Biochemist: The target is a low molecular weight phosphatase family protein from Aeromicrobium: MSHRILVVCTANVCRSPVIEAMLVQRLDGARHAVGSAGVRAPAGHPIDPDSAEQLRVRGLQVPAHAARQLTSDLVAEADLVLTATRAHRSDVLDLDPRALRRTFTALEFAGLVEGIEADGFAALVAQAAAARSTGPSDVDLVDPIGRSVQVHAEVAARIESAVTTIVAALGRVDS

The starting design is a 64-residue minibinder: NENGYDYTEEDVEFIIEMFYLLDSGEEEEISDEEYKRLKSLLKNGSPESVDEVIELFAEEVSKQ

This is the structural model for those sequences.
């Protein structure tokens, strides 16, 4: 059974495509289907060139990406929603409040799951939701669009650290 | 207003009740007006207020 992970930011050209690309390239694609969307996406646009460069310098493939608008159907179909910021988390909940227990910022989720051992994907997500009060306080990713290479690199490094933790946690519960 | 609206105690209590109904599958108990209010609060709430109510609900559920 494949678990659907949806990654959300504003435009779906910087933060969410980088998170998606790192997850796709490190997770078992037979077990996880990763996609992304934006709250206000310029539909069809490719990944931002500076964000793409951050993937390349890390030895990762740059995906053939086309930005797309976040919809309630995408949220409903996802087993886990990871957002770039708390504001995006609120936007997802505004769109579908039923997603509460499966929607986190990426940084929040990474911090919550680091110490969790669970019997499978659904249990991991449920335990993360139950443990929210124990999570980290610095959970928003800066929007790097139009910013310096250094800002892009710092954002990508934070994403890479979070993805490493998430992939390890998902690997522990894959069965 | 980018910083958003800070929830009153009444707002927090309302959102918690709505989350309980949604989590328990009792959506039929939620009126159209209540749904509209819930979505408005989630959209307009400050990040800190939204974060607090999400954490409070998580604590409530974890004690069951």

How does it sit?

Structural biologist: The structures and binding outcomes here are all computed, not measured. Three binder helices meet a mostly helical, arginine-rich surface, whose residues are numbered from 86 upward. On helix 1, F19 rests on target L100, L22 touches P97, and D23 forms a salt bridge with R101. Helix 2 sets L38 against P97, L42 against L93 and P97, and K43 beside D94. On helix 3, D51 pairs with R89, while I54 lies among R89, L93, L100 and R132.

Biochemist: Is the L42F+K43R variant a stronger binder than the starting design?

Structural biologist: Yes, it is predicted to be far stronger. F42 keeps the contact with target L93 and lies against D94 instead of P97, which binder K39 now meets. R43 adds a salt bridge to D94, where lysine only touched. The broader hydrophobic face and the charge pair may both help, and both substitutions carry forward.

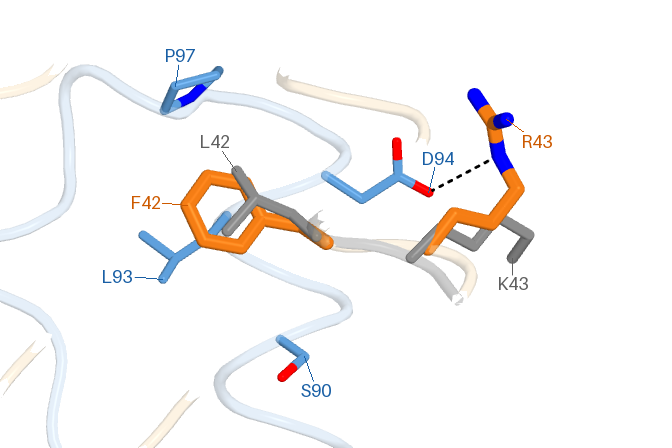
L42F+K43R with old side chains in gray, new ones in orange, and target S90, L93, D94 and P97 in blue. These views use one predicted model apiece and draw its polar contacts as dashes; the text goes by what most predictions agree on, which may be fewer bonds.

Biochemist: With L38A+E59N, is binding tightened or loosened?

Structural biologist: Greatly loosened, by the look of the prediction. Alanine no longer reaches target P97 as L38 does, while N59 turns a simple contact with S133 into a hydrogen bond. The lost cover over proline probably outweighs that bond, and neither substitution is kept.

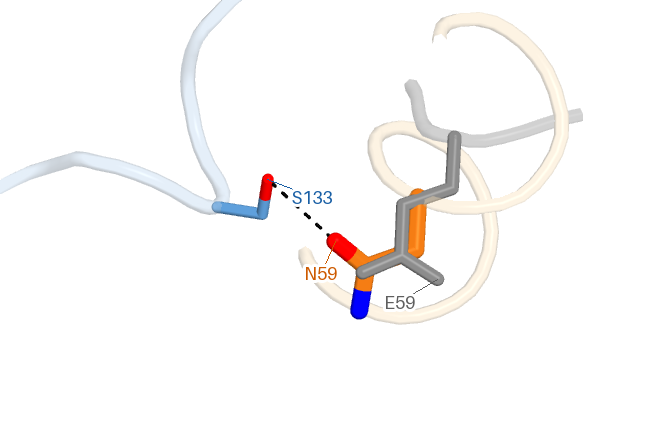
E59N beside target S133.

Biochemist: Following F19Q+K39E+I54V, how does the binder compare with the best design so far?

Structural biologist: It is expected to bind worse. Q19 stays on target L100 and adds a hydrogen bond to the P97 backbone, and E39 still touches P97. The shorter V54 keeps L100 and R132 but loses R89. Thinner hydrophobic packing could be responsible, as could a new negative charge near target D94.

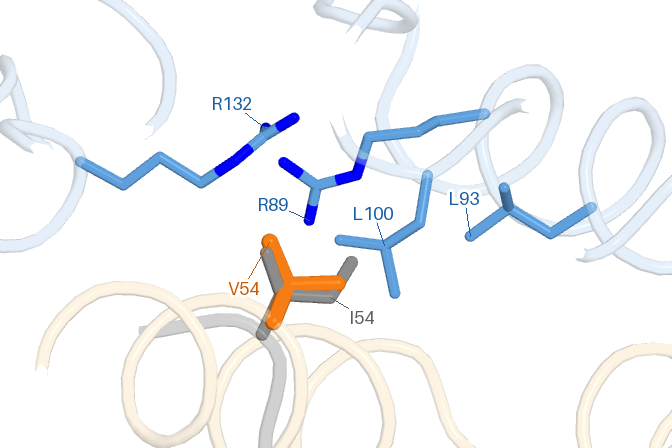
I54V among target R89, L93, L100 and R132.

Biochemist: Does Y35L+R43Y+I54Q turn this into a better or a worse binder?

Structural biologist: A much worse one in the prediction, with no reliable placement on the target. The residues replaced supply a contact with target P97, the salt bridge to D94, and packing against R89, L100 and R132. Removing a charge pair while making a central hydrophobic residue polar is plausibly too costly.

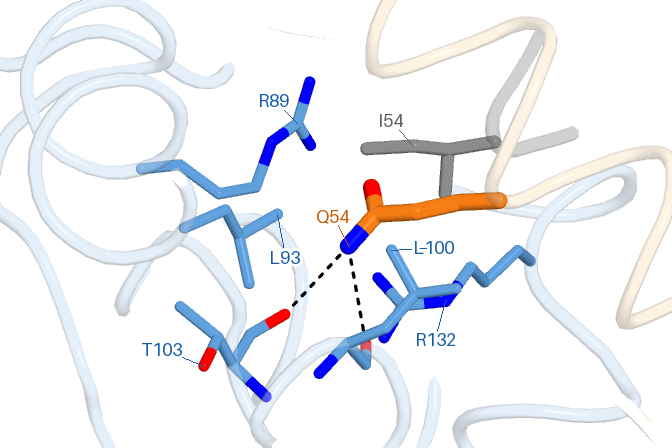
I54Q with target R89, L93, L100, T103 and R132.

Biochemist: Can D23S+F42R out-bind the best design so far?

Structural biologist: No, it is predicted to fall far short, and its bound position is uncertain. Serine cannot reproduce the salt bridge from D23 to target R101, and arginine puts a charge where F42 covers L93. Either change could undermine the interface.

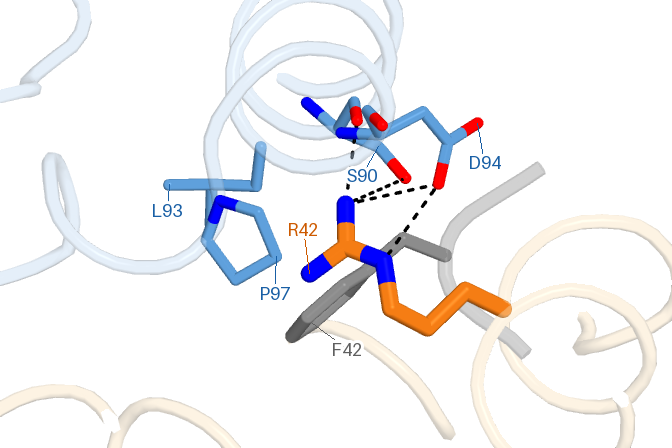
F42R near target S90, L93, D94 and P97.

Biochemist: Would K39N+D51E bind more weakly or more strongly?

Structural biologist: Much more weakly, the prediction suggests, without a dependable pose to inspect. In the best design so far, K39 lies on target P97 and D51 pairs with R89. Glutamate preserves the charge, so reach may matter at 51, though losing the long lysine chain could equally be the problem.

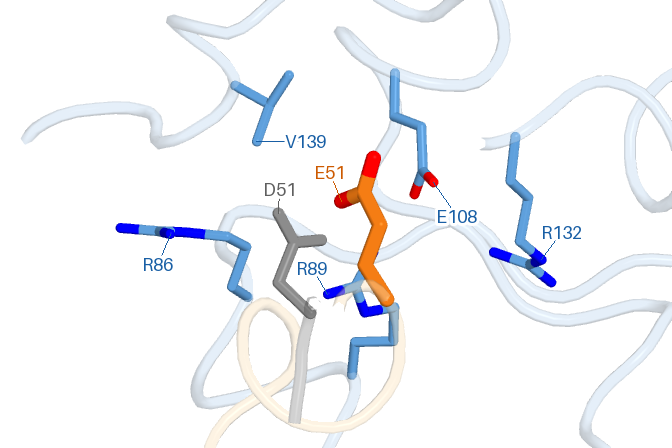
D51E, overlaid on the earlier design's pose, with target R86, R89, E108, R132 and V139.

Biochemist: Is F19V+K39Y a stronger binder than the best design so far?

Structural biologist: No, it is computed to be far weaker, and no convincing complex emerges. Valine may be too short to cover target L100 as F19 does, and tyrosine may fit poorly where K39 meets P97. Both ideas rest on the old contacts alone.

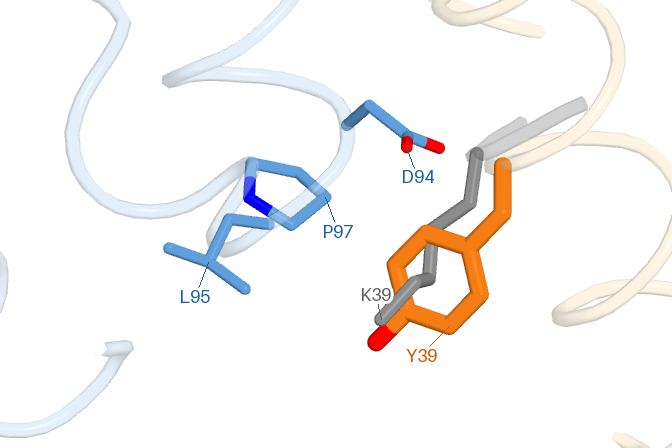
K39Y beside target D94, L95 and P97.

Biochemist: With P47D+D51W, does binding tighten or loosen?

Structural biologist: It loosens, going by the model. P47 rests on target R86, whereas D47 only grazes A87. W51 spreads across R86, R89, E108 and V139 but gives up the R89 salt bridge, and binder E55 leaves R132 and S133. The extra surface apparently does not repay those losses.

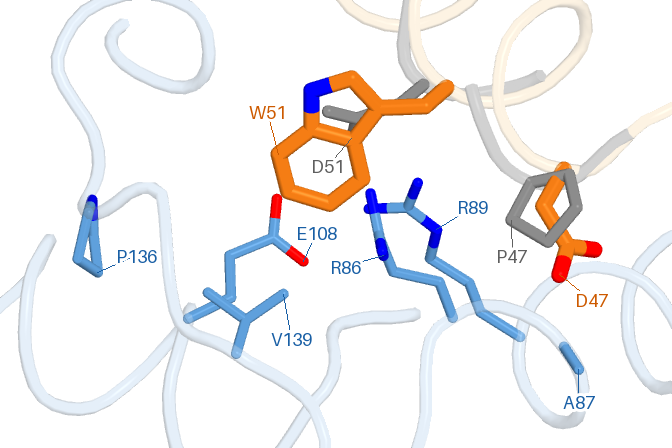
P47D+D51W with target R86, A87, R89, E108, P136 and V139.

Biochemist: After Y35M+K36E, how does binding compare?

Structural biologist: It is predicted to be better, so both substitutions join the best design so far. M35 touches target P97 as tyrosine did, and position 36 has no lasting contact either way, so the contacts do not explain the gain. A more negative binder might simply suit this arginine-rich surface.

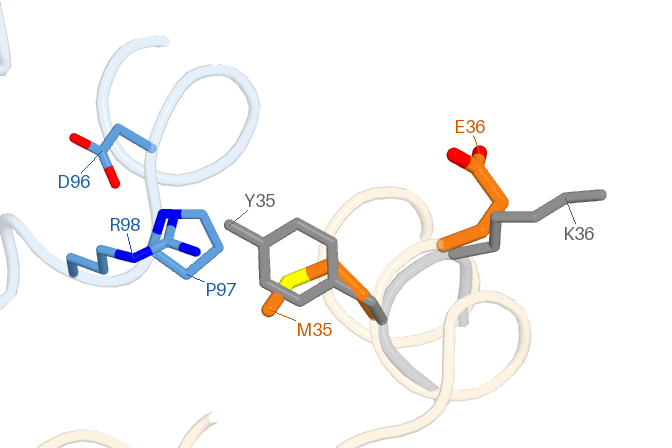
Y35M+K36E near target D96, P97 and R98.

Biochemist: Does D51Y+E59Q make a better or a worse binder?

Structural biologist: A far worse one, as modelled. D51 by now forms salt bridges with both target R86 and R89; tyrosine trades them for packing on R86 and a hydrogen bond to the A87 backbone. Q59 hardly reaches S133, and binder E55 again leaves R132 and S133. The arginine pair seems to prefer a small acid to a ring.

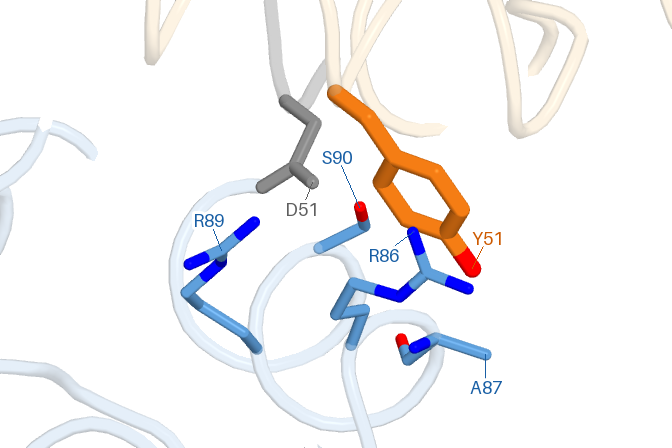
D51Y beside target R86, A87, R89 and S90.

Biochemist: Can F19H+K39E out-bind the best design so far?

Structural biologist: No, its predicted binding falls well short. H19 keeps target L100 and hydrogen-bonds to the P97 backbone, while E39 keeps P97 but loses the contact K39 now makes with D94. This resembles the design containing F19Q+K39E. Repulsion from D94 and greater polarity against L100 are both plausible, and these designs cannot separate them.

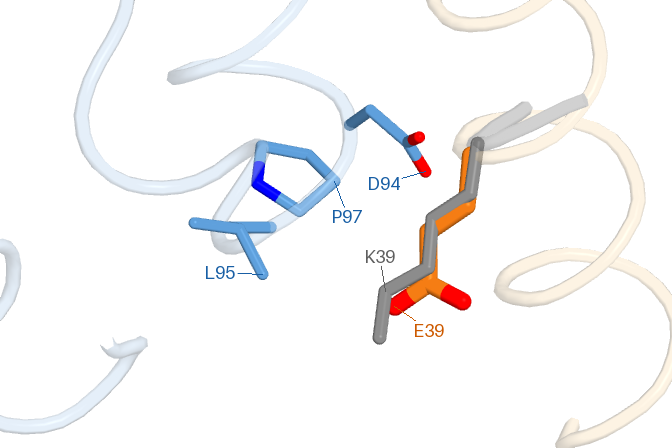
K39E with target D94, L95 and P97.

Biochemist: Would L22Y+F42R+D51Y bind more weakly or more strongly?

Structural biologist: Far more weakly is the expectation, and the model cannot settle on a placement. The design enlarges the residue on target P97, puts a charge by L93, and removes the acid that pairs with R86 and R89. F42R and D51Y each appear in another losing design, but neither is tested alone.

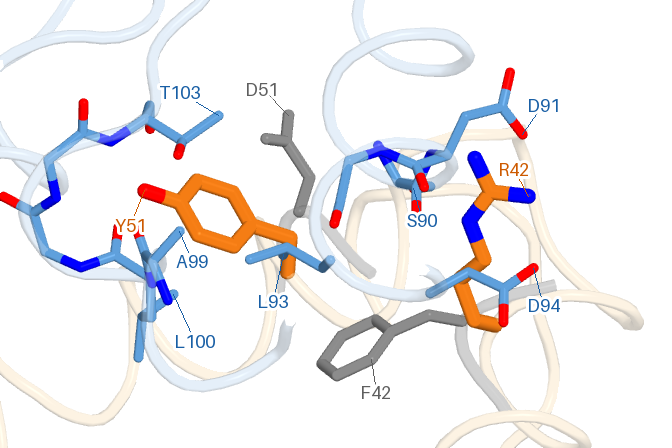
F42R+D51Y, overlaid on the earlier design's pose, with target residues including S90, L93, D94, L100 and R101.

Biochemist: Is L22I+E27D+E55I stronger than the best design so far?

Structural biologist: Yes, it is predicted to be stronger, and all three substitutions carry forward. I22 reaches target R98 as well as P97. In the binder's loop, D27 keeps the R98 salt bridge with less packing, and on helix 3, I55 keeps S133 but leaves R132. The wider contact of I22 may help, though its share is unknown.

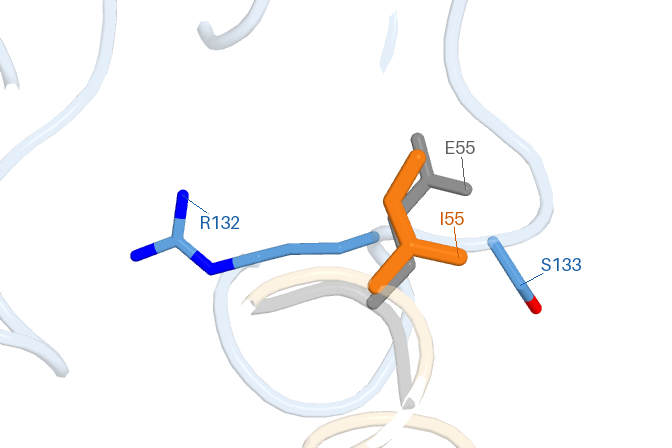
E55I next to target R132 and S133.

Biochemist: With D6E+I30M, is binding tightened or loosened?

Structural biologist: Seemingly neither, in the prediction. Both are loop positions with no persistent target contact before or after. Binder K39 loses its touch on target D94 at no evident cost, and the substitutions are not kept.

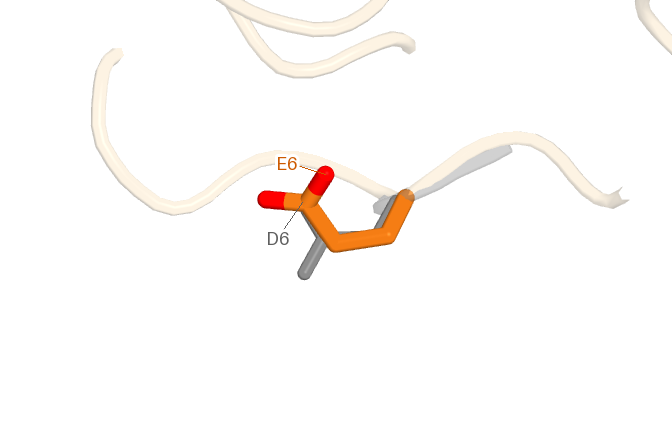
D6E, with no target residue close enough to draw.

Biochemist: Following I22E+I55V, how does the binder compare?

Structural biologist: It is expected to bind much worse, with no trustworthy pose. I22 lies against target P97 and R98, and I55 against S133. Although glutamate might seem a natural partner for R98, position 22 probably needs nonpolar surface for the proline. The smaller V55 may contribute too.

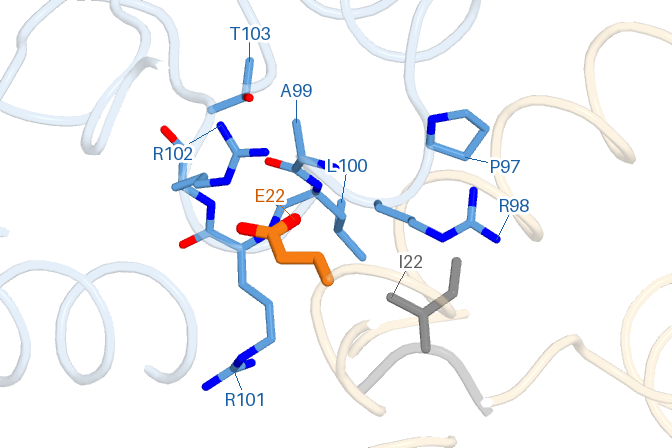
I22E, overlaid on the earlier design's pose, with target P97 through T103.

Biochemist: Does E17S+E29K+I30M give a better or a worse binder?

Structural biologist: Neither; predicted binding stays comparable, and the best design so far stands. Position 17 on helix 1 and loop positions 29 and 30 make no stable target contact in either form, which probably explains why even charge changes are tolerated.

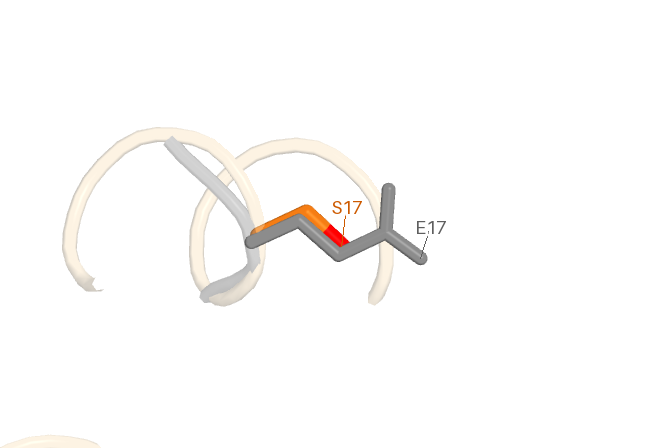
E17S, with no target residue near enough to show.

Biochemist: Can F42L+I55N out-bind the best design so far?

Structural biologist: No, it falls far short in the prediction. L42 returns to target L93 and P97 in place of L93 and D94, and N55 only brushes R132 and S133. Binder K39 also loses D94, and A58 loses R132. This fits a useful role for F42, but the polar residue at 55 could be just as responsible.

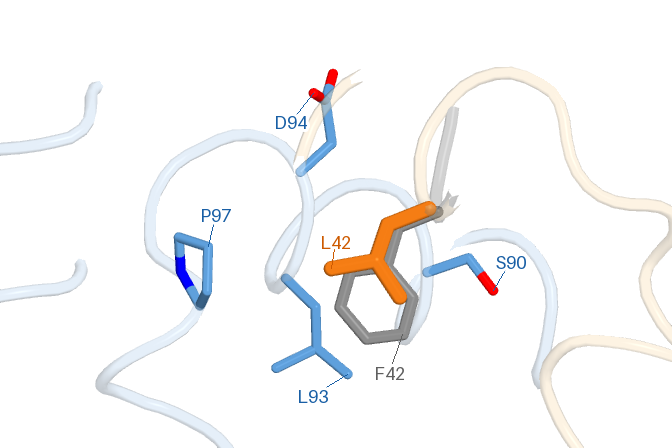
F42L with target S90, L93, D94 and P97.

Biochemist: Would F42I+P47N+F57H bind more weakly or more strongly?

Structural biologist: Probably neither; it is computed to be roughly equal and is not adopted. I42 keeps target L93 and exchanges D94 for S90. N47 rests on R86, which proline now only skims, and H57 stays on L100, while the salt bridge from binder D23 to R101 disappears. In this combination, position 42 does not need to be aromatic.

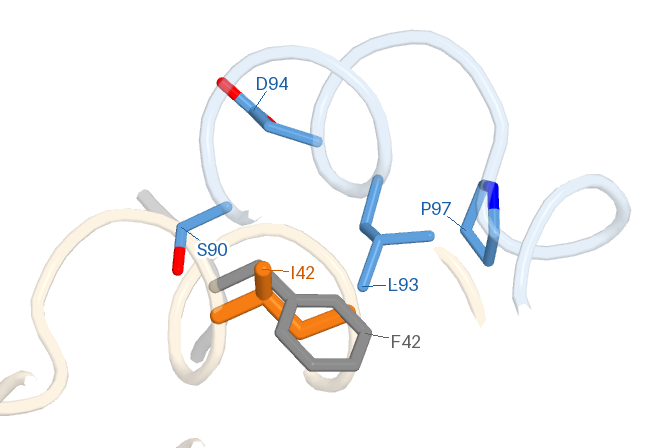
F42I beside target S90, L93, D94 and P97.

Biochemist: Is E28D+E29K a stronger binder than the best design so far?

Structural biologist: No, it is predicted to be equivalent, so neither substitution stays. Unlike neighbouring D27, these loop residues have no sustained contact with the target before or after the change.

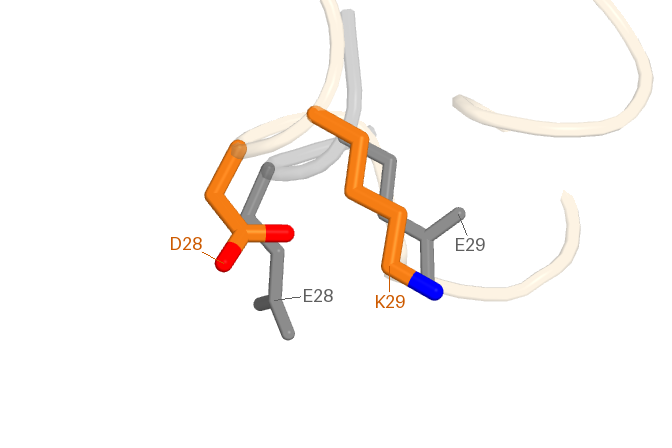
E28D+E29K, with no target residue within drawing distance.

Biochemist: Which design is best overall?

Structural biologist: The one carrying L22I+E27D+Y35M+K36E+L42F+K43R+E55I. It is predicted to bind far better than the start, with a confidently modelled interface: NENGYDYTEEDVEFIIEMFYLIDSGEDEEISDEEMERLKSLFRNGSPESVDEVIILFAEEVSKQ

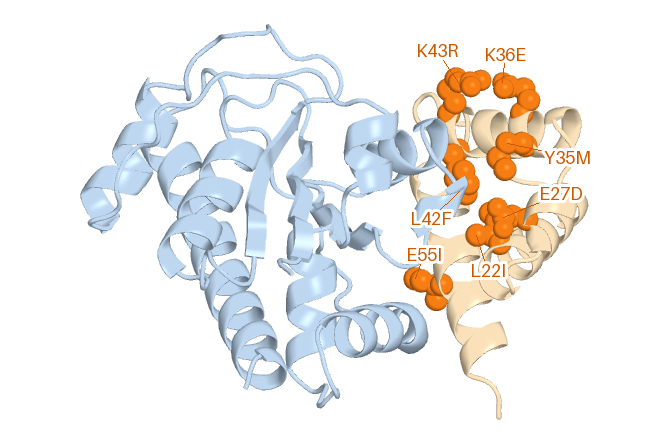
The whole final complex, with the target in pale blue, the binder in pale orange, and side chains that differ from the start as orange spheres.

Biochemist: What does this target want from a binder?

Structural biologist: The predictions favor nonpolar cover over target L93, P97 and L100. On the binder, that means phenylalanine or perhaps isoleucine at 42 against L93; I22, M35, L38 and the long chain of K39 around P97; and F19, I54 and F57 on L100. Further along helix 3, I55, A58 and E59 meet the stretch from target A130 to S133.

Around that core, they favor matched charges: binder R43 for D94, D27 for R98, and D51 for R89 beside R86. The pairing of D23 with R101 looks more dispensable, and binder positions 6, 17 and 28 to 30 tolerate the substitutions tried.

They disfavor designs that put a charge at 22 or 42, shrink 38, make 19 or 54 smaller or more polar, or replace K39 or D51. New hydrogen bonds do not rescue the designs that give up such packing or charge pairs. Because the substitutions all come in groups, each of these single-position preferences remains an inference.